Side chains at the interface of a DUF4892 minibinder

The target is a DUF4892 domain-containing protein from a Gammaproteobacteria bacterium: MLSINMYALIKPLTVLFLLHASFAKASILDELIVFRGAEVVDVSDDRNIQQHLIVLGALEKINHELEPERSTFLVGKKSTRTYYLPVARKTGDVEQFYGLQLADIGTLVFSCTGRTCGSSSYWANKILNQAILYGPEQFQRYGIYELPDGAGYVSFYASQRATRKIYVHIEAFTAVSD

The starting binder has 65 residues: NEEEEEEMRDKFEFQVNFRALQMLREARRRNGASSPEEERRLYKELLDEVEPEMEAKMEEERRRR

This is the structural model for those sequences.
Amino acid sequence: MLSINMYALIKPLTVLFLLHASFAKASILDELIVFRGAEVVDVSDDRNIQQHLIVLGALEKINHELEPERSTFLVGKKSTRTYYLPVARKTGDVEQFYGLQLADIGTLVFSCTGRTCGSSSYWANKILNQAILYGPEQFQRYGIYELPDGAGYVSFYASQRATRKIYVHIEAFTAVSD
Amino acid sequence: NEEEEEEMRDKFEFQVNFRALQMLREARRRNGASSPEEERRLYKELLDEVEPEMEAKMEEERRRR
């Protein structure tokens, strides 16, 4: 369910046009408060309905390939935001900041910290397709939240590069609803 | 010393962001959600309110050391 309570006052005929000219809202990600001083690295809002892999477990080596130990597929739309966080000092702080907000809108269904998440290069390059996220594995913070009524998922992945720069990548998957 | 100052600065940056976020969530619970733009504006105002309070706490903590 899209949370869009952008109420407009009801008026005669011209209000009907204004009511149908709803505010453009690309994603639930636009409702999240962004960490202070964040700089946008990448924005993606894919309006195509596609099958998306939902990662619900750490990356393990299975048959010589890295795969999530648990995953599911969701048919729907995908949006992402990638930020550089110049004032963040620890990926754990970023985890707390976004985790607090996501817990208000969904239920945490999986998380991992550090090396237990699996290969950081695979997370950055294959799962999230954002090479800038690659960094030492001990700093990884991943969490994924299920939205109510099967509406979708929202996840965060925080990392620290070897230069100590901290990034967060946030993905929203909106199910094609009934 | 420099390590202590860096640690204090790291604590300051997190506490300001996190405290302002908690205050925003409290306001949302009491008054209902606003548009994303209004909430971002309120968050910036809360950061401005929290920052001097946190600076005072850090200065007081520094004096005790």
């Amino acid at each position: 369910m899209l949370s869009i309570n952008m109420y407009a006052l009801i008026k005669p005929l011209t209000v009907l046009f204004l009511l149908h000219a709803s505010f453009a809202k690309a994603s639930i990600l636009d409702e999240l408060i962004v960490f202070r001083g964040a700089e946008v690295v990448d924005v993606s809002d894919d309006r195509n309905i596609q099958q998306h892999l939902i990662v619900l477990g750490a990356l393990e080596k299975i048959n010589h390939e890295l795969e999530p130990e648990r995953s599911t597929f969701l048919v729907g739309k995908k949006s992402t935001r990638t930020y550089y966080l110049p004032v963040a000092r620890k990926t754990g702080d970023v985890e707390q900041f976004y985790g607090l907000q996501l817990a208000d809108i969904g239920t945490l269904v999986f998380s991992c910290t550090g090396r237990t998440c699996g290969s950081s290069s695979y997370w950055a390059n294959k799962i999230l397709n954002q090479a800038i996220l690659y960094g030492p594995e001990q700093f990884q913070r991943y969490g994924i939240y299920e939205l109510p009524d099967g509406a979708g998922y929202v996840s965060f992945y925080a990392s620290q590069r070897a230069t100590r720069k901290i990034y967060v990548h946030i993905e929203a998957f909106t199910a094609v609803s009934d | 010393n420099e390590e202590e100052e860096e640690e204090m600065r790291d604590k300051f940056e997190f506490q300001v962001n996190f405290r302002a976020l908690q205050m925003l969530r409290e306001a949302r619970r009491r008054n209902g959600a606003s548009s994303p733009e209004e909430e971002r504006r309120l968050y910036k105002e809360l950061l401005d309110e929290v920052e001097p309070e946190m600076e005072a706490k850090m200065e007081e903590e520094r004096r005790r050391r």

The site on the target combines nonpolar I33, F35, F97 and L100 with polar and charged residues, including R36, R89, D93, Q96 and D104. The binder meets it with two helices. All structures and outcomes here are computed, not measured. Each round alters the best design so far, called the parent sequence.

Q: Binder Y43, on the second helix, rests against target I33 and F97, while loop residue S35 has no steady partner. Is Y43→T with S35→E a predicted upgrade?

A: No, a large downgrade. The binder no longer docks convincingly. Losing the ring may leave a nonpolar patch uncovered, but the effects of the two replacements cannot be separated.

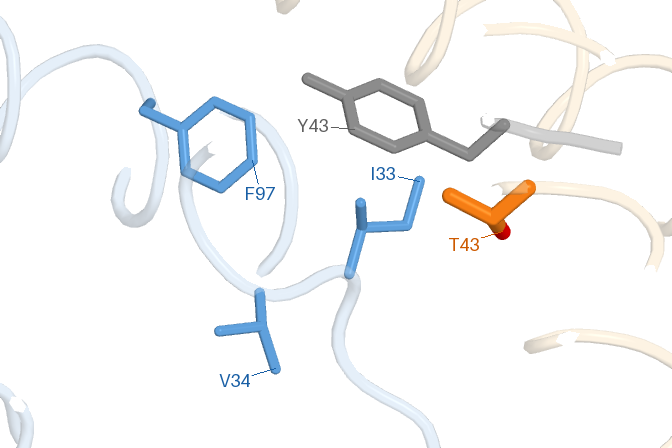
Y43→T beside target I33, V34 and F97, with the old side chain gray, the new one orange and target residues blue. Dashes in these pictures mark polar contacts in a single prediction; the text goes by what most predictions agree on, which may be fewer bonds.

Q: Would Y43→N alone, at that same contact with target I33 and F97, give a better predicted binder?

A: No, a worse one, again without a reliable pose. Small, polar asparagine is probably a poor partner for these greasy side chains.

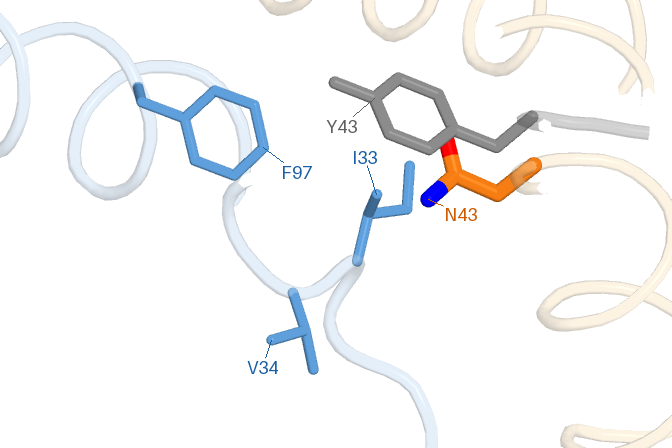
Y43→N near target I33, V34 and F97.

Q: On the binder's first helix, F14 lies against target D93 and Q96. Is predicted binding gained or reduced with F14→R?

A: Reduced, and the binder's placement becomes uncertain. Arginine could in principle pair with D93, but its flexible chain seems a poor substitute for a flat ring.

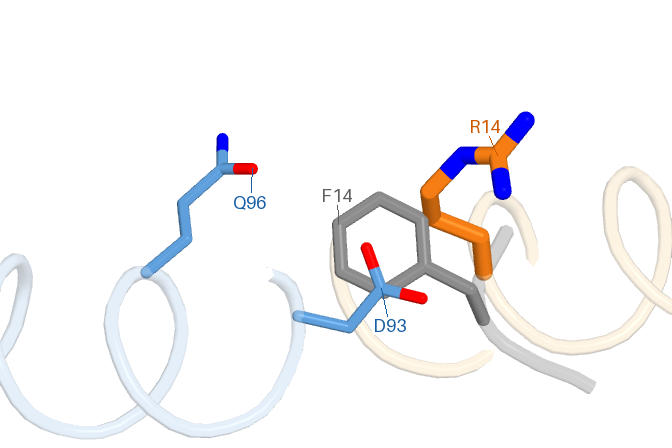
F14→R near target D93 and Q96.

Q: Is Y43→F, back at the binder's contact with target I33 and F97, an upgrade in the predictions?

A: Yes, an upgrade, and F43 enters the parent sequence. It keeps both partners and lacks only the hydroxyl, which suggests this patch prefers a wholly nonpolar ring.

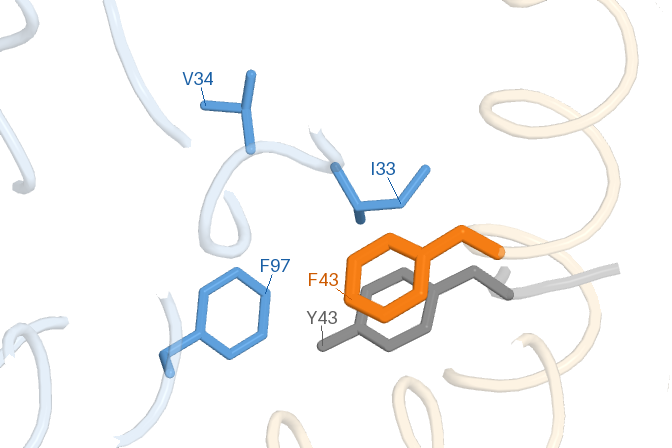
Y43→F with target I33, V34 and F97.

Q: Binder R25, on the first helix, leans on target L100 and forms a salt bridge with D104. Should we expect a better binder from R25→K?

A: No, a worse one is predicted. Lysine keeps both interactions, so the contacts leave the drop unexplained. Arginine's broader charged tip may simply fit better.

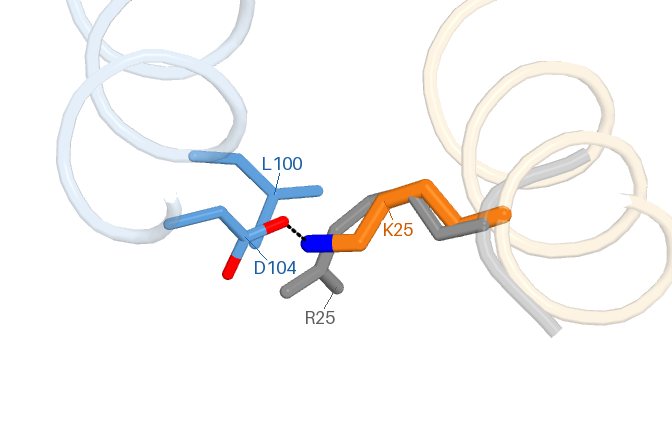
R25→K beside target L100 and D104.

Q: Binder L47, on the second helix, sits against target R36. Does modelled binding rise or fall with L47→E?

A: It falls, despite a new salt bridge to R36. Binder N17 also loses target F35, amid other shifts. With binder E13 and E51 already pairing with R36, nonpolar support may be worth more than another acid.

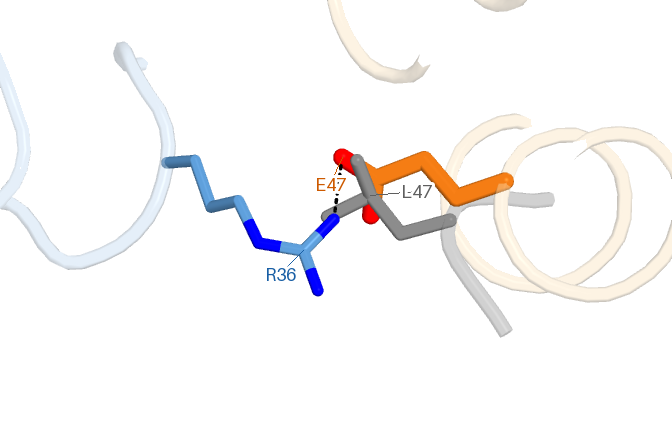
L47→E next to target R36.

Q: Binder N17, on the first helix, touches target F35 and F97 and hydrogen bonds to the backbone of R36. Is N17→Y a predicted upgrade?

A: No, a steep downgrade. Tyrosine contacts all of these residues but gives up the hydrogen bond. That bond probably anchors the target loop in a way extra bulk cannot.

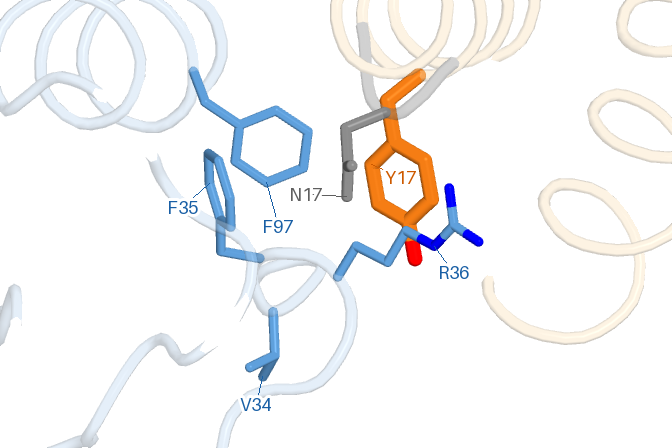
N17→Y among target V34, F35, R36 and F97.

Q: Binder L21, on the first helix, nestles among target I33, F97, L100 and Q101. Would L21→I make a better binder in the model?

A: No, a far worse one. Isoleucine loses L100 while keeping the rest. It matches leucine in size but branches nearer the backbone, so shape is the likely problem.

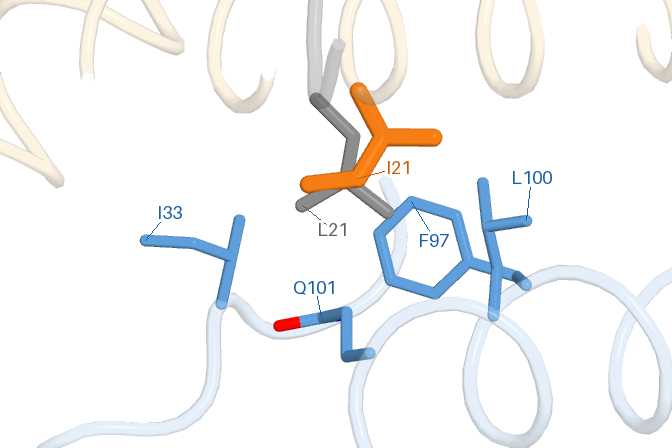
L21→I among target I33, F97, L100 and Q101.

Q: Binder D10, early in the first helix, lies against target R89 and forms a salt bridge with it. Is predicted binding gained or reduced with D10→A?

A: Gained, so A10 joins the parent sequence. Alanine still touches R89 without the bridge, and binder F18 picks up target F97. An exposed salt bridge can be worth little, and alanine favors a helix more than aspartate does, which may explain the gain.

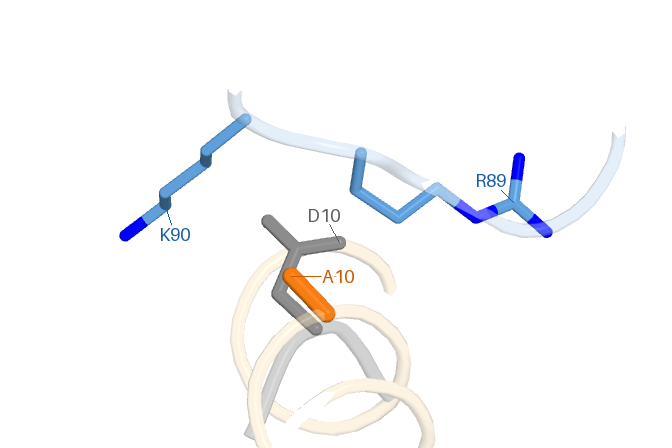
D10→A near target R89 and K90.

Q: Binder F14 contacts target D93 and Q96, and loop residue S35 only grazes target F23. Is F14→Y with S35→P expected to be an upgrade?

A: No, a predicted downgrade. Tyrosine keeps its neighbors and adds a hydrogen bond to Q96, while proline finds no lasting contact. Either the hydroxyl or a stiffer loop could be responsible.

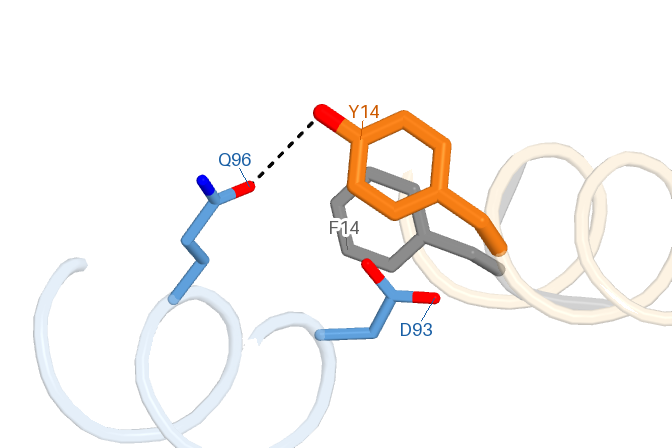
F14→Y beside target D93 and Q96.

Q: Binder E51, on the second helix, forms a salt bridge with target R36. Would E51→L give a better predicted binder?

A: No, a much worse one. Leucine hardly reaches R36, and binder F18 slips away from target F97. This charge pair appears to matter far more than the one at position 10.

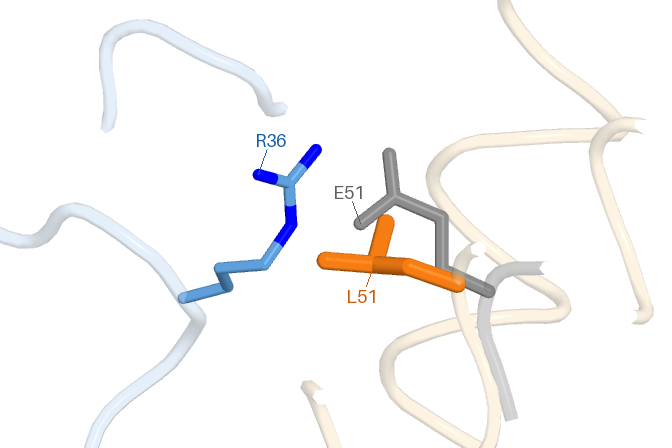
E51→L next to target R36.

Q: On the binder's first helix, F18 covers target Q96, F97 and L100, while Q22 just brushes L100. Does computed binding rise or fall with F18→Y plus Q22→L?

A: It rises, and both pass into the parent sequence. Each new residue has the same contacts as the old, so the cause is unclear. Tyrosine may suit the partly polar surface and leucine may steady the helix, but neither can be credited alone.

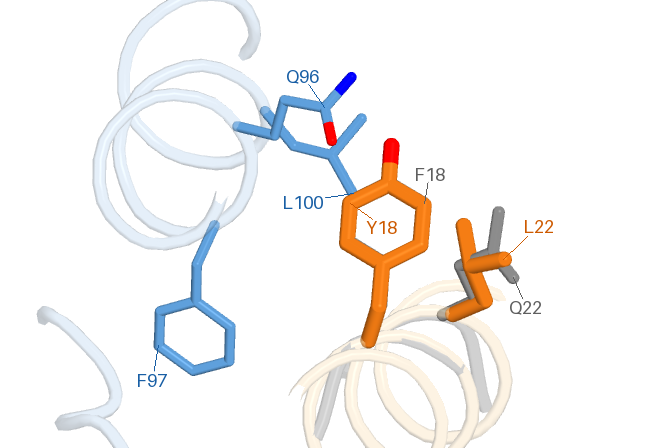
F18→Y and Q22→L with target Q96, F97 and L100.

Q: Is L21→F, in the binder's contact with target I33, F97, L100 and Q101, a predicted upgrade?

A: No, a large downgrade. The ring keeps those neighbors, but contacts shift along the helix, with binder F14 leaving target Q96 and gaining F35. As with isoleucine, the pocket seems to prefer leucine's exact shape.

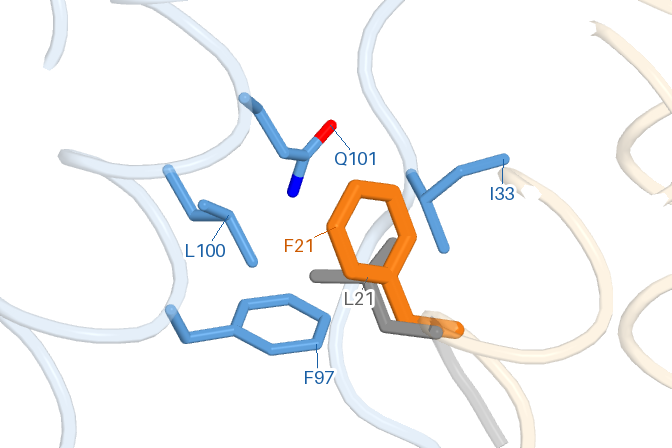
L21→F among target I33, F97, L100 and Q101.

Q: Binder Y18 now spans target Q96, F97 and L100. Should Y18→K yield a better binder?

A: No, the prediction is far worse. Lysine holds on to Q96 alone, probably because a slim, charged chain cannot cover nonpolar F97 and L100.

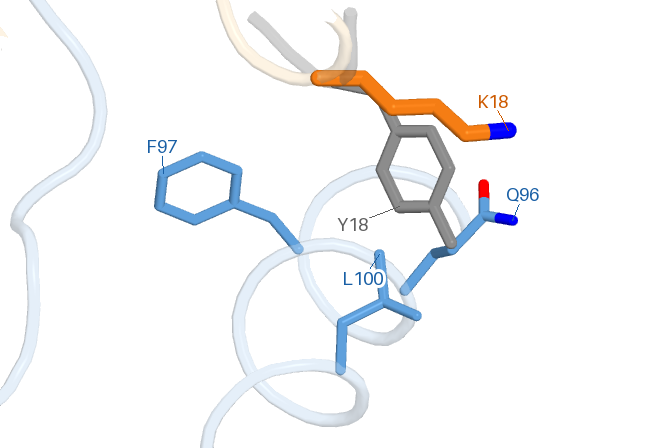
Y18→K near target Q96, F97 and L100.

Q: Is predicted binding gained or reduced with Y18→L, facing the same target Q96, F97 and L100?

A: Sharply reduced. Leucine loses F97 and only skims the others. Being nonpolar is apparently not enough here, and the position seems to need an aromatic ring's reach.

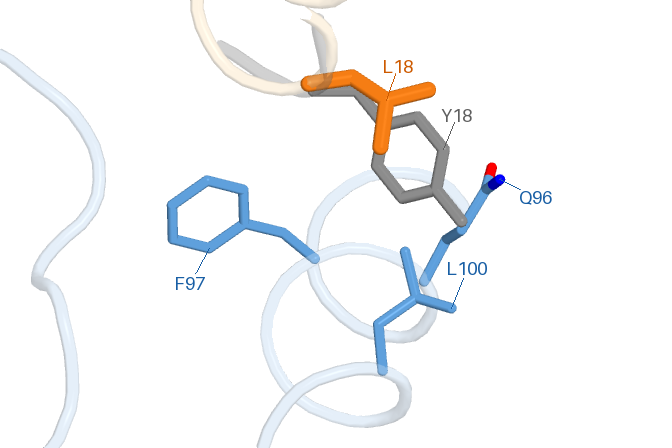
Y18→L near target Q96, F97 and L100.

Q: Binder E39, on the second helix, makes only glancing contact with target I33. Is E39→T an upgrade in the model?

A: No, a downgrade. Threonine sits more firmly on I33, but binder P36 loses target E31, and binder E6 loses its salt bridge to target R89. Those losses may outweigh the local gain.

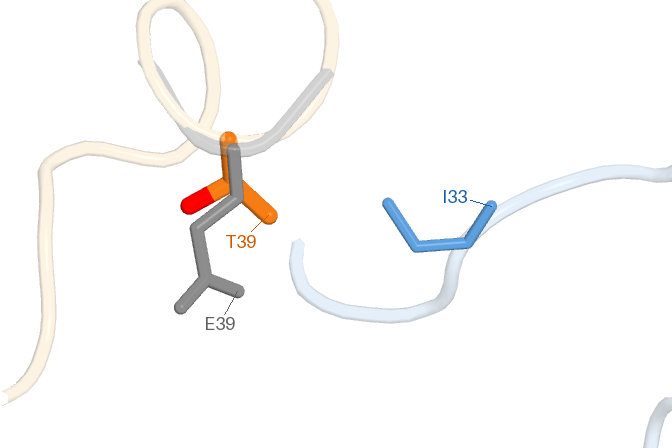
E39→T beside target I33.

The best design carries D10→A, F18→Y, Q22→L and Y43→F. It is predicted to bind far better than the start, with a confidently modelled interface: NEEEEEEMRAKFEFQVNYRALLMLREARRRNGASSPEEERRLFKELLDEVEPEMEAKMEEERRRR

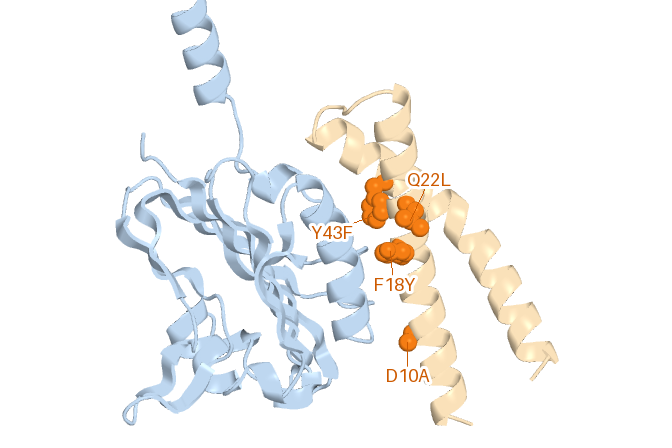
The whole final complex, with the target pale blue, the binder pale orange and side chains that differ from the start as orange spheres.

The predictions favor a closely fitted core around target I33, F97 and L100: leucine at binder position 21, phenylalanine at 43 and an aromatic ring at 18. Beside it, they favor phenylalanine at 14 against target D93 and Q96, and arginine at 25 reaching target D104. Target R36 is best served by binder N17 bonding to its backbone, E51 pairing with its charge and L47 supporting its side chain. Near target R89, alanine is preferred to aspartate at binder position 10.

The predictions argue against trading the core rings for smaller or charged side chains, reshaping L21, or giving up the polar anchors at 17 and 51. They also discourage adding a salt bridge at the expense of nonpolar packing, as at 47.